Biochemist: What is the target, and where does the binder sit? We start with a GST N-terminal domain-containing protein and an 82-residue minibinder.

Target: MAYTLYITNKRYSSWSMRPWVLLHALNIPFEEKLVYAEAKQRQTIFYEFSPTGLVPCLYDGEEGHAVWESLALCEYIAEKHPQVWPSDRIARAFARSAAAEMHAGFHAIRNECGMNVGLRIDIGTPSAALQKDLDRFTELFNQGIAKFGGPWLAGKEFTAADAFFAPIASRLNTYGLHLDGEAQKYMDRLWEHPAVQLWVKQGRVETQREPFHEKEALAGDRKLLEEY

Starting binder: MKKSDFKNEDEAKQMIFRLFYEGMFRMAVNLARQFDFTADDLADAFEDSLAYGGEFDVSLIDEEEFYELLDLYASDFFDLFN

Modelled complex:
């Protein structure tokens, strides 16, 4: 087996979801190492395989090198599997920019709408900051679909850019949030992707819980609609 | 919320306690970071508010849960799921 991917809780970990969905969507074989740790033990357990103590972390069995940071993982994999990014130079630039923007930003949705594939929640009216993030997703996704023709963000093939937004499709689903027009249709396609749905199914059967992450999903006047 | 929204550090700490009470843990931690409050700073302020009062009634807060959040905040792993 060429790749080993260290990840954590599928219920919560958007960072783990990105390379996991990418590898599945592109049919790139890997061994999954799903690691749970309570807060007191993470220093010991996660640092055994990850130089930063964070996930995801990739190992290439042929060379045995740790590759950390989700964008770096994508570039490492792309060296042998160029389909990770679009073949067209302009589409590839857009895909990389979009992935980097997701990596670095969108703090309102990150702070207010923590990923939880096991819940459906009525969040009420989005905050102004959250609505700004939603508007930016709509703009970004409409631009990509219009410019490159769909059905994926940077063209006809699924790439790392789409994998980077899989956690957004999940957060929209959990919190009942909606985008406009073609952007919403793109999020629906991404949510329905077999790799995304496999992650969701596996996350929903997990028994490990993170109490603060569970409680935060229902903060304030939010209403639990469904628990899977 | 921005650091500039607050008159002083005490007002910010009271908002942090309110955010915690409301279950908005990530927002509370992000506000603490803007002020460079350590977990020890927040523990001291919490105990002062218990003893002497403050704008937010911290007796409403589950003390054990609050200290668990502070331990997580001090760790490398608070942002694991962000």
């Amino acid at each position: 087996m060429a790749y080993t991917l260290y990840i954590t809780n599928k219920r919560y970990s958007s960072w783990s979801m990105r390379p996991w969905v990418l590898l599945h969507a592109l049919n790139i074989p890997f061994e999954e190492k799903l690691v749970y740790a309570e807060a007191k033990q993470r220093q010991t357990i996660f640092y055994e395989f990850s130089p930063t103590g964070l996930v995801p972390c990739l190992y290439d069995g042929e060379e045995g090198h740790a590759v950390w940071e989700s964008l770096a993982l994508c570039e490492y994999i792309a060296e042998k599997h160029p389909q990770v990014w679009p073949s067209d130079r302009i589409a590839r630039a857009f895909a990389r920019s979009a992935a980097a923007e997701m990596h670095a930003g969108f703090h309102a949705i990150r702070n207010e709408c923590g990923m939880n594939v096991g819940l459906r929640i009525d969040i009420g009216t989005p905050s102004a900051a959250l609505q700004k993030d939603l508007d930016r997703f709509t703009e970004l996704f409409n631009q990509g679909i219009a410019k490159f023709g769909g059905p994926w963000l940077a063209g006809k093939e699924f790439t790392a850019a789409d994998a980077f937004f899989a956690p957004i499709a999940s957060r929209l689903n959990t919190y009942g949030l909606h985008l406009d027009g073609e952007a919403q249709k793109y999020m629906d396609r991404l949510w329905e992707h077999p790799a995304v749905q496999l992650w969701v199914k596996q996350g929903r059967v997990e028994t490990q819980r993170e109490p603060f992450h569970e409680k935060e999903a229902l903060a304030g006047d939010r209403k639990l609609l469904e628990e899977y | 919320m921005k650091k500039s929204d607050f008159k002083n550090e005490d007002e910010a700490k009271q908002m942090i306690f309110r955010l915690f009470y409301e279950g908005m843990f990530r927002m509370a931690v992000n506000l603490a970071r803007q002020f460079d409050f350590t977990a020890d700073d927040l523990a001291d302020a919490f105990e002062d508010s218990l003893a002497y009062g403050g704008e937010f009634d911290v007796s409403l807060i589950d003390e054990e849960e609050f200290y668990e959040l502070l331990d997580l905040y001090a760790s490398d792993f608070f942002d694991l799921f962000n």

Structural biologist: The target is a relative of the glutathione S-transferases. The binder's second and fourth helices meet a target helix carrying Phe212, Lys215 and Glu216, while its C-terminal loop reaches target residues including Tyr12, Phe46 and Arg110. The structures and all effects on binding are a model's predictions, presumably sensible guesses but not measurements.

Biochemist: The first candidate is Leu69→Arg, in the binder's fourth helix, where leucine rests against target Phe212. What happens?

Structural biologist: It is predicted to bind far more weakly, and cannot be placed reliably on the target. A charged group probably makes a poor substitute for hydrocarbon beside that ring. The starting design remains the incumbent, the best so far and the basis for the next candidate.

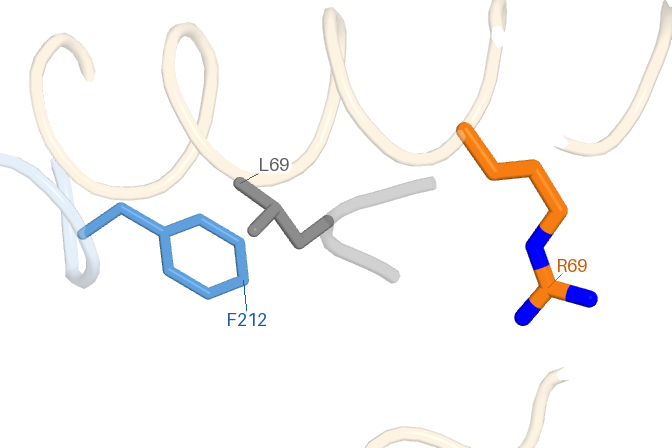
Leu69→Arg overlaid on the earlier pose near target Phe212, with the old side chain gray, the new one orange and target residues blue. Each close-up shows one of several predicted models, with close polar atoms joined by dashes; only those that persist from model to model count as bonds in the text.

Biochemist: Binder Phe25, in the second helix, touches target Phe212, Lys215 and Glu216. What about Phe25→Trp?

Structural biologist: Predicted affinity is lower. Tryptophan keeps target Phe212 and Lys215 but loses Glu216, and contacts gained elsewhere do not compensate. The larger ring may fit this surface less well.

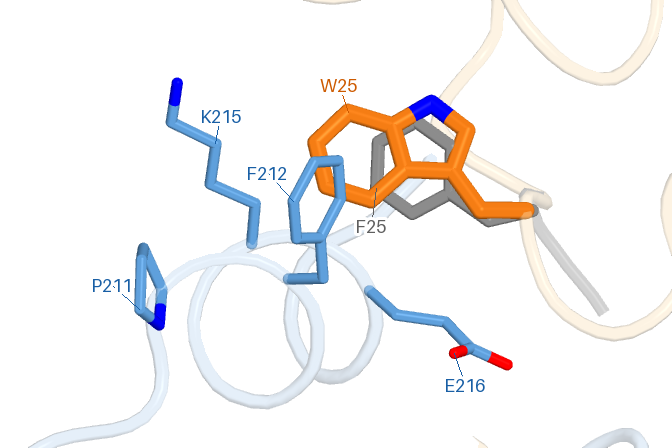
Phe25→Trp beside target Pro211, Phe212, Lys215 and Glu216.

Biochemist: And Asp76→Met, in the binder's C-terminal loop? The aspartate hydrogen-bonds to target Gln43.

Structural biologist: That scores far below the incumbent, with no trustworthy bound arrangement. Methionine cannot replace that hydrogen bond, but whether this accounts for so large a drop is unclear.

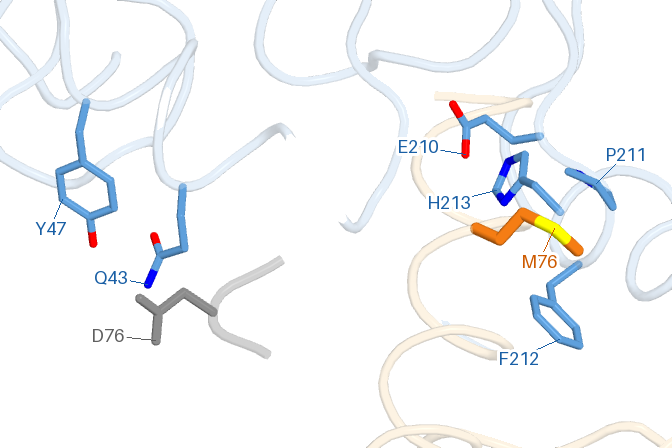
Asp76→Met overlaid on the earlier pose, with target Gln43, Tyr47, Glu210 and Phe212.

Biochemist: In the second helix, binder Arg26 lies against target Asn111 and has a backbone hydrogen bond to target Glu216. How does Arg26→Ser fare?

Structural biologist: The modelled interaction gets stronger, and this becomes the incumbent. Serine keeps both contacts and adds a side-chain hydrogen bond to target Glu216. Nearby, binder Phe25 gains a backbone hydrogen bond to that glutamate, and binder Met27 and Asn30 settle against target Asn111. A small hydroxyl-bearing residue may let the helix seat more snugly.

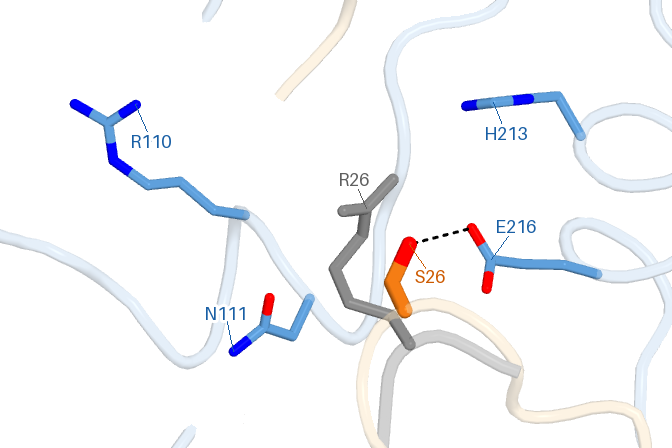
Arg26→Ser among target Arg110, Asn111, His213 and Glu216.

Biochemist: With Ser26 in place, what does Phe25→Ile do? The ring still spans target Phe212, Lys215 and Glu216.

Structural biologist: This candidate is predicted to bind more weakly. Isoleucine misses target Lys215, and the binder's tail loses backbone hydrogen bonds to target Ser13 and Ser14. A short, branched side chain probably cannot cover what the phenyl ring does.

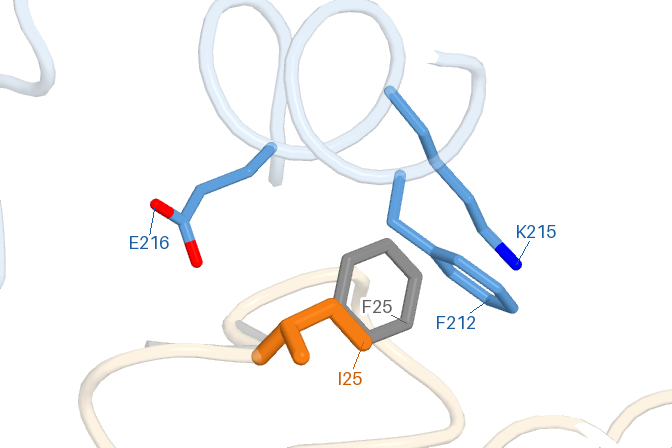
Phe25→Ile with target Phe212, Lys215 and Glu216.

Biochemist: In this incumbent, binder Asp76 only grazes target Arg42. What about Asp76→Ile?

Structural biologist: Predicted affinity is about the same, so the incumbent stays. Isoleucine reaches target Gln43, Tyr47, Gly53 and Leu54, and binder Glu68 gains a salt bridge to target Lys40. Backbone hydrogen bonds to target Gln43 and Ser14 disappear, however, so gains and losses may cancel.

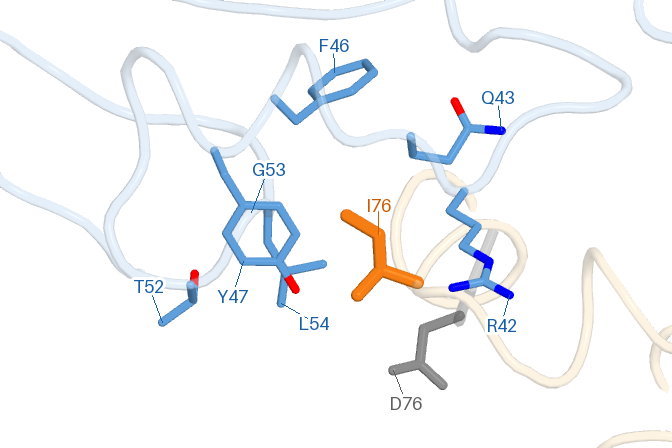
Asp76→Ile near target Arg42, Gln43, Tyr47, Gly53 and Leu54.

Biochemist: Binder Phe81, in the tail, nestles among target Thr8, Asn9, Tyr12, Ser13, Glu210 and His213, with its backbone bonded to target Ser14. What follows from Phe81→Arg?

Structural biologist: The modelled interaction gets weaker. Arginine forms a salt bridge with target Glu210 and a hydrogen bond to His213, but gives up target Thr8 and Asn9 and some bonding to Ser14. The new polar contacts apparently do not repay the loss of aromatic packing.

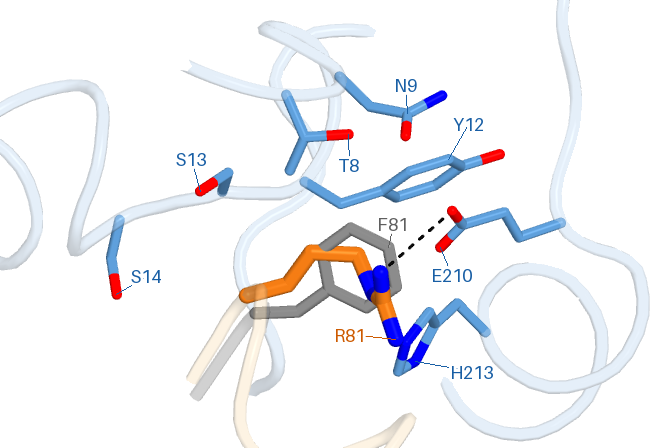
Phe81→Arg surrounded by target Thr8, Asn9, Tyr12, Glu210 and His213.

Biochemist: How about Ser26→Asp, where the binder's serine touches target Asn111 and hydrogen-bonds to target Glu216?

Structural biologist: It scores below the incumbent. The backbone bond to target Glu216 survives, but the side-chain bond goes. A negative charge now sits beside that glutamate, and repulsion is the likely cost.

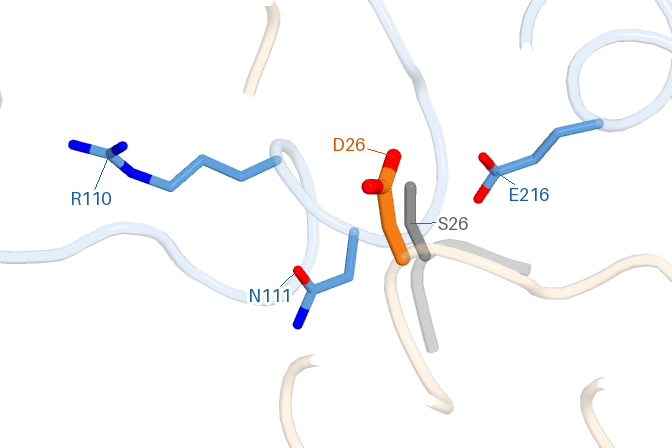
Ser26→Asp beside target Arg110, Asn111 and Glu216.

Biochemist: Take Leu80→Met, Phe81→Thr and Asn82→Trp together. In the binder's tail, Leu80 contacts target Ser13, Arg42, Phe46 and Leu54, Phe81 occupies the patch around target Tyr12, and Asn82 makes backbone hydrogen bonds to target Ser14, Arg110 and Arg171.

Structural biologist: The combination is predicted to bind more weakly. Methionine adds target Val55 but loses the Ser13 bond, and tryptophan adds target His107 and Asn111. Threonine retains only target His213. Losing the ring at 81 is a plausible cause, though the three effects cannot be separated.

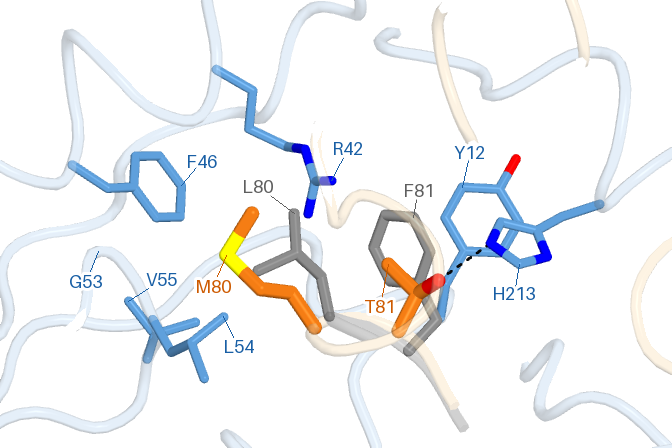
Phe81→Thr and Leu80→Met with target Tyr12, Arg42, Phe46, Val55 and His213.

Biochemist: Binder Leu69 still leans on target Phe212. What does Leu69→Phe give?

Structural biologist: Higher predicted affinity, and a new incumbent carrying both Ser26 and Phe69. The partner remains target Phe212, which binder Phe78 now also touches, while binder Asn82 gains hydrogen bonds to target Asn111 and the Arg110 backbone. Packing ring against ring probably suits this hydrophobic spot.

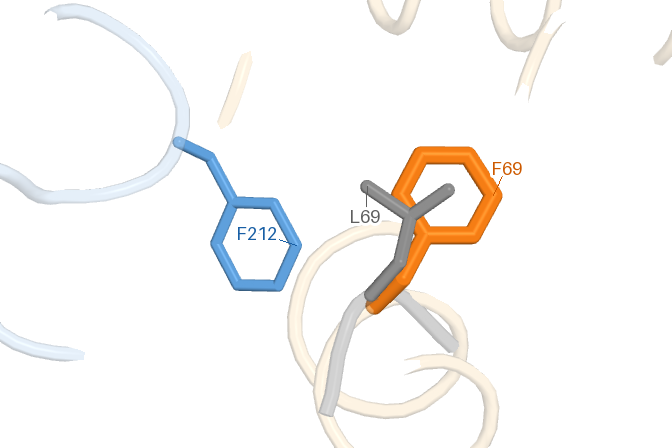
Leu69→Phe next to target Phe212.

Biochemist: And Phe25→Leu, replacing the binder ring that lies across target Phe212, Lys215 and Glu216?

Structural biologist: The modelled interaction gets much weaker. Like isoleucine, leucine loses target Lys215, and binder Asn82 also drops its bond to the target Arg110 backbone. Taken with tryptophan, this suggests that position 25 needs phenylalanine's shape as well as its hydrophobicity.

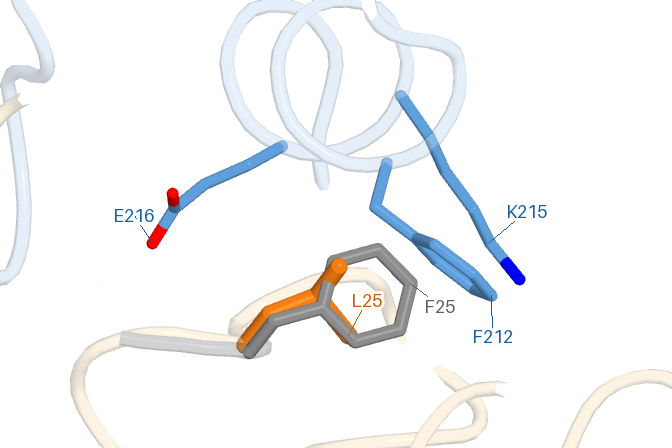
Phe25→Leu alongside target Phe212, Lys215 and Glu216.

Biochemist: Binder Leu80 touches target Arg42, Phe46 and Leu54, with a backbone bond to target Ser13. Does Leu80→Ile matter?

Structural biologist: It scores about level with the incumbent and is not kept. Isoleucine holds target Arg42 and Phe46, exchanges Leu54 for Ala37, and lacks the Ser13 bond. This patch seems to accept either branching pattern.

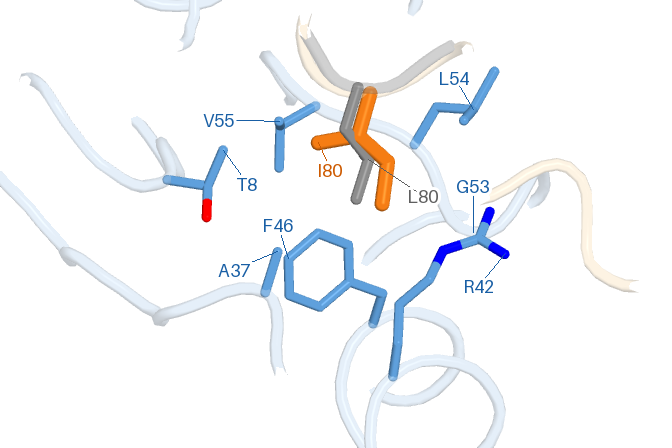
Leu80→Ile near target Ala37, Arg42, Phe46 and Leu54.

Biochemist: What about Ser75→Gln, Asp76→Gly and Asn82→Gln? Binder Ser75, ending the fourth helix, contacts target Arg42 and Gln43. Binder Asp76 skims that arginine, and Asn82 hydrogen-bonds to target Arg110, Asn111 and Arg171.

Structural biologist: Predicted affinity is essentially unchanged, and the incumbent stands. Binder positions 75 and 76 keep their contacts. Gln82 makes backbone bonds to target Arg110 and Arg171 but lacks asparagine's side-chain bonds, which may therefore matter little, unless the other substitutions compensate.

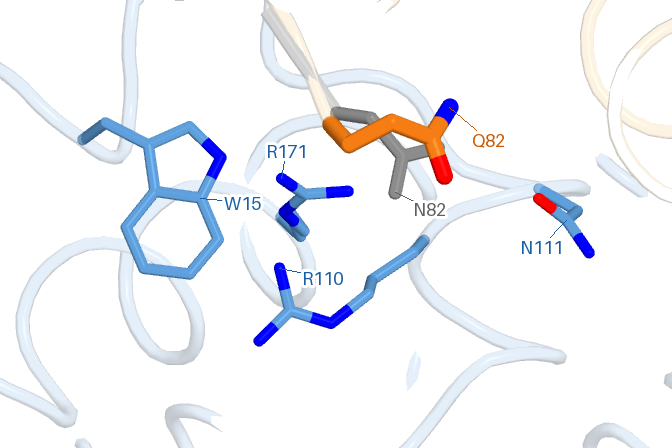
Asn82→Gln with target Trp15, Arg110, Asn111 and Arg171.

Biochemist: Another candidate combines Glu22→Leu, Phe77→Lys and Leu80→Phe. Binder Glu22, in the first helix, brushes target Ala219 and Gly220. In the tail, Phe77 meets target Ala37 and Glu210, and Leu80 rests on target Arg42, Phe46 and Leu54.

Structural biologist: It is predicted to bind far more weakly. Binder Leu22 stays peripheral, Lys77 forms a salt bridge with target Glu210, and Phe80 trades target Arg42 for Ala37 and Gln43. Elsewhere, hydrogen bonds are both gained and lost. Removing the ring at 77 might be costly, but these contacts single out no cause.

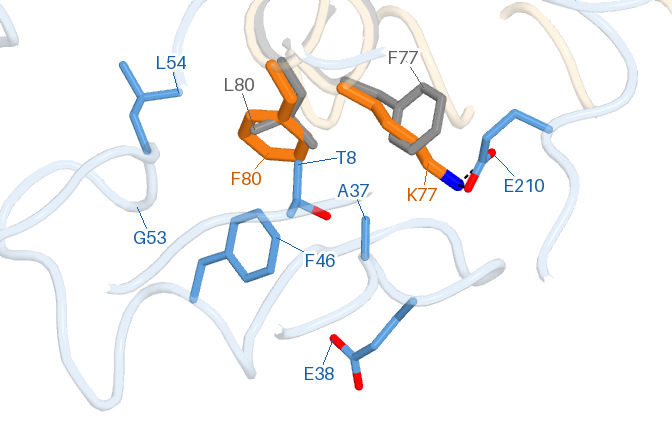
Leu80→Phe and Phe77→Lys among target Ala37, Phe46, Leu54 and Glu210.

Biochemist: Binder Asp76 still makes only glancing contact with target Arg42. How does Asp76→Trp compare?

Structural biologist: It scores below the incumbent, even though tryptophan lies against target Arg42 and Gln43. The contacts do not explain the drop. Still, none of methionine, isoleucine or tryptophan raises predicted affinity here, so extra hydrophobic surface seems to offer little.

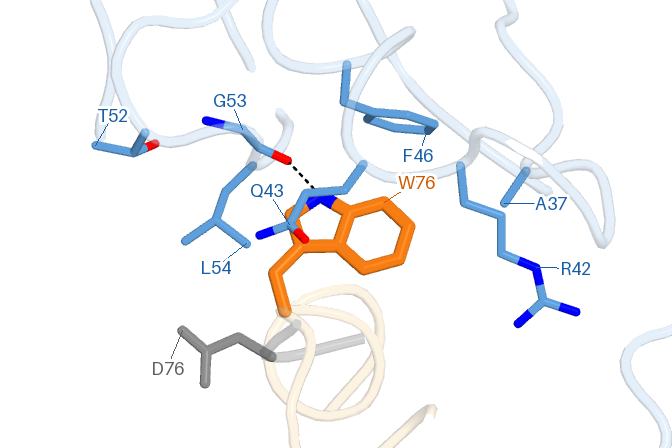
Asp76→Trp near target Arg42, Gln43, Phe46 and Leu54.

Biochemist: What of Met24→Phe, Asp76→Gly and Asn82→Trp together? Binder Met24, in the loop before the second helix, scarcely reaches target Glu216 and Ala219. Asp76 grazes target Arg42, and Asn82 bonds to target Arg110, Asn111 and Arg171.

Structural biologist: This candidate is predicted to bind more tightly and becomes the incumbent. Binder Phe24 lies over target Ala219 and Gly220, while Gly76 remains marginal. Trp82 adds packing against target His107 and still contacts target Arg110, Asn111 and Arg171. Both rings plausibly extend the covered surface, but no substitution can take individual credit. Unlike the earlier candidate with Trp82, this one retains binder Phe81.

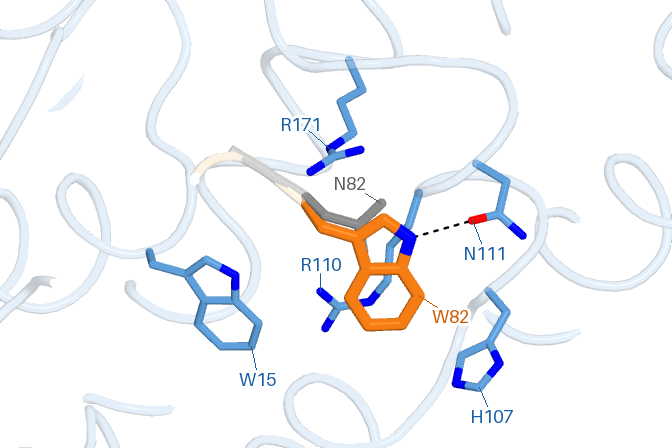
Asn82→Trp beside target Trp15, His107, Arg110, Asn111 and Arg171.

Biochemist: And Phe69→Trp, where the binder's ring meets target Phe212?

Structural biologist: The modelled interaction holds about steady, so phenylalanine stays. Tryptophan touches the same target residue, and its extra area apparently adds nothing useful.

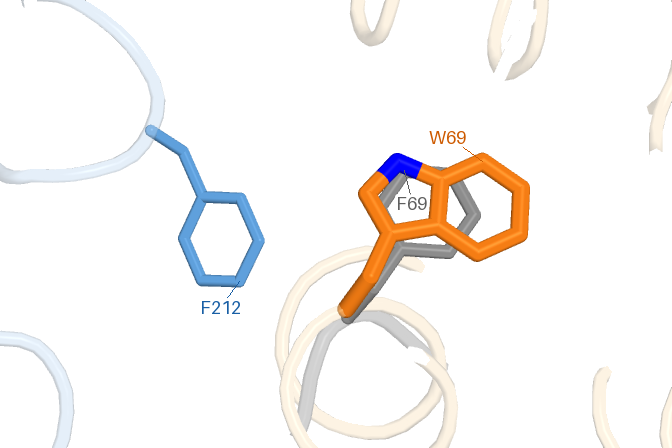
Phe69→Trp next to target Phe212.

Biochemist: Which design ranks highest overall?

Structural biologist: The one carrying Met24→Phe, Arg26→Ser, Leu69→Phe, Asp76→Gly and Asn82→Trp. Its predicted affinity is far higher than the starting design's, and its interface is modelled with confidence.

Its sequence is: MKKSDFKNEDEAKQMIFRLFYEGFFSMAVNLARQFDFTADDLADAFEDSLAYGGEFDVSLIDEEEFYEFLDLYASGFFDLFW

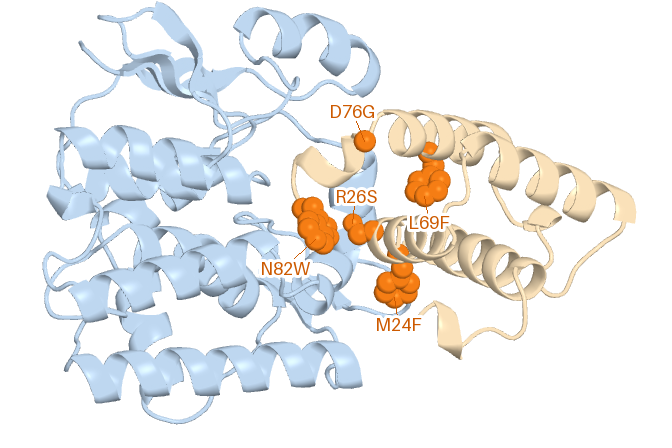
The whole final complex, with the target pale blue, the binder pale orange and side chains that differ from the start as orange spheres.

Biochemist: So what does this target want from a binder?

Structural biologist: The predictions favor a hydrophobic cluster around target Phe212, supplied by binder Phe25, Phe69, Leu72 and Phe78, with binder Glu65 pairing with target Lys215 alongside. Position 25 prefers phenylalanine to tryptophan, isoleucine or leucine, while 69 takes either phenylalanine or tryptophan. At 26, they favor a small hydrogen-bond donor, serine, facing target Glu216.

In the binder's tail, they favor phenylalanine at 81 against target Tyr12 and His213, leucine or isoleucine at 80 against target Phe46, and a backbone at 82 that can bond to target Arg110 and Arg171. Aromatic residues at 24 and 82 with glycine at 76 are supported as a set.

They argue against arginine at 69, a negative charge at 26, and methionine or tryptophan at 76. Be wary, too, of trading an aromatic ring for a salt bridge to target Glu210: both candidates that do so, one with other substitutions, are predicted to bind more weakly.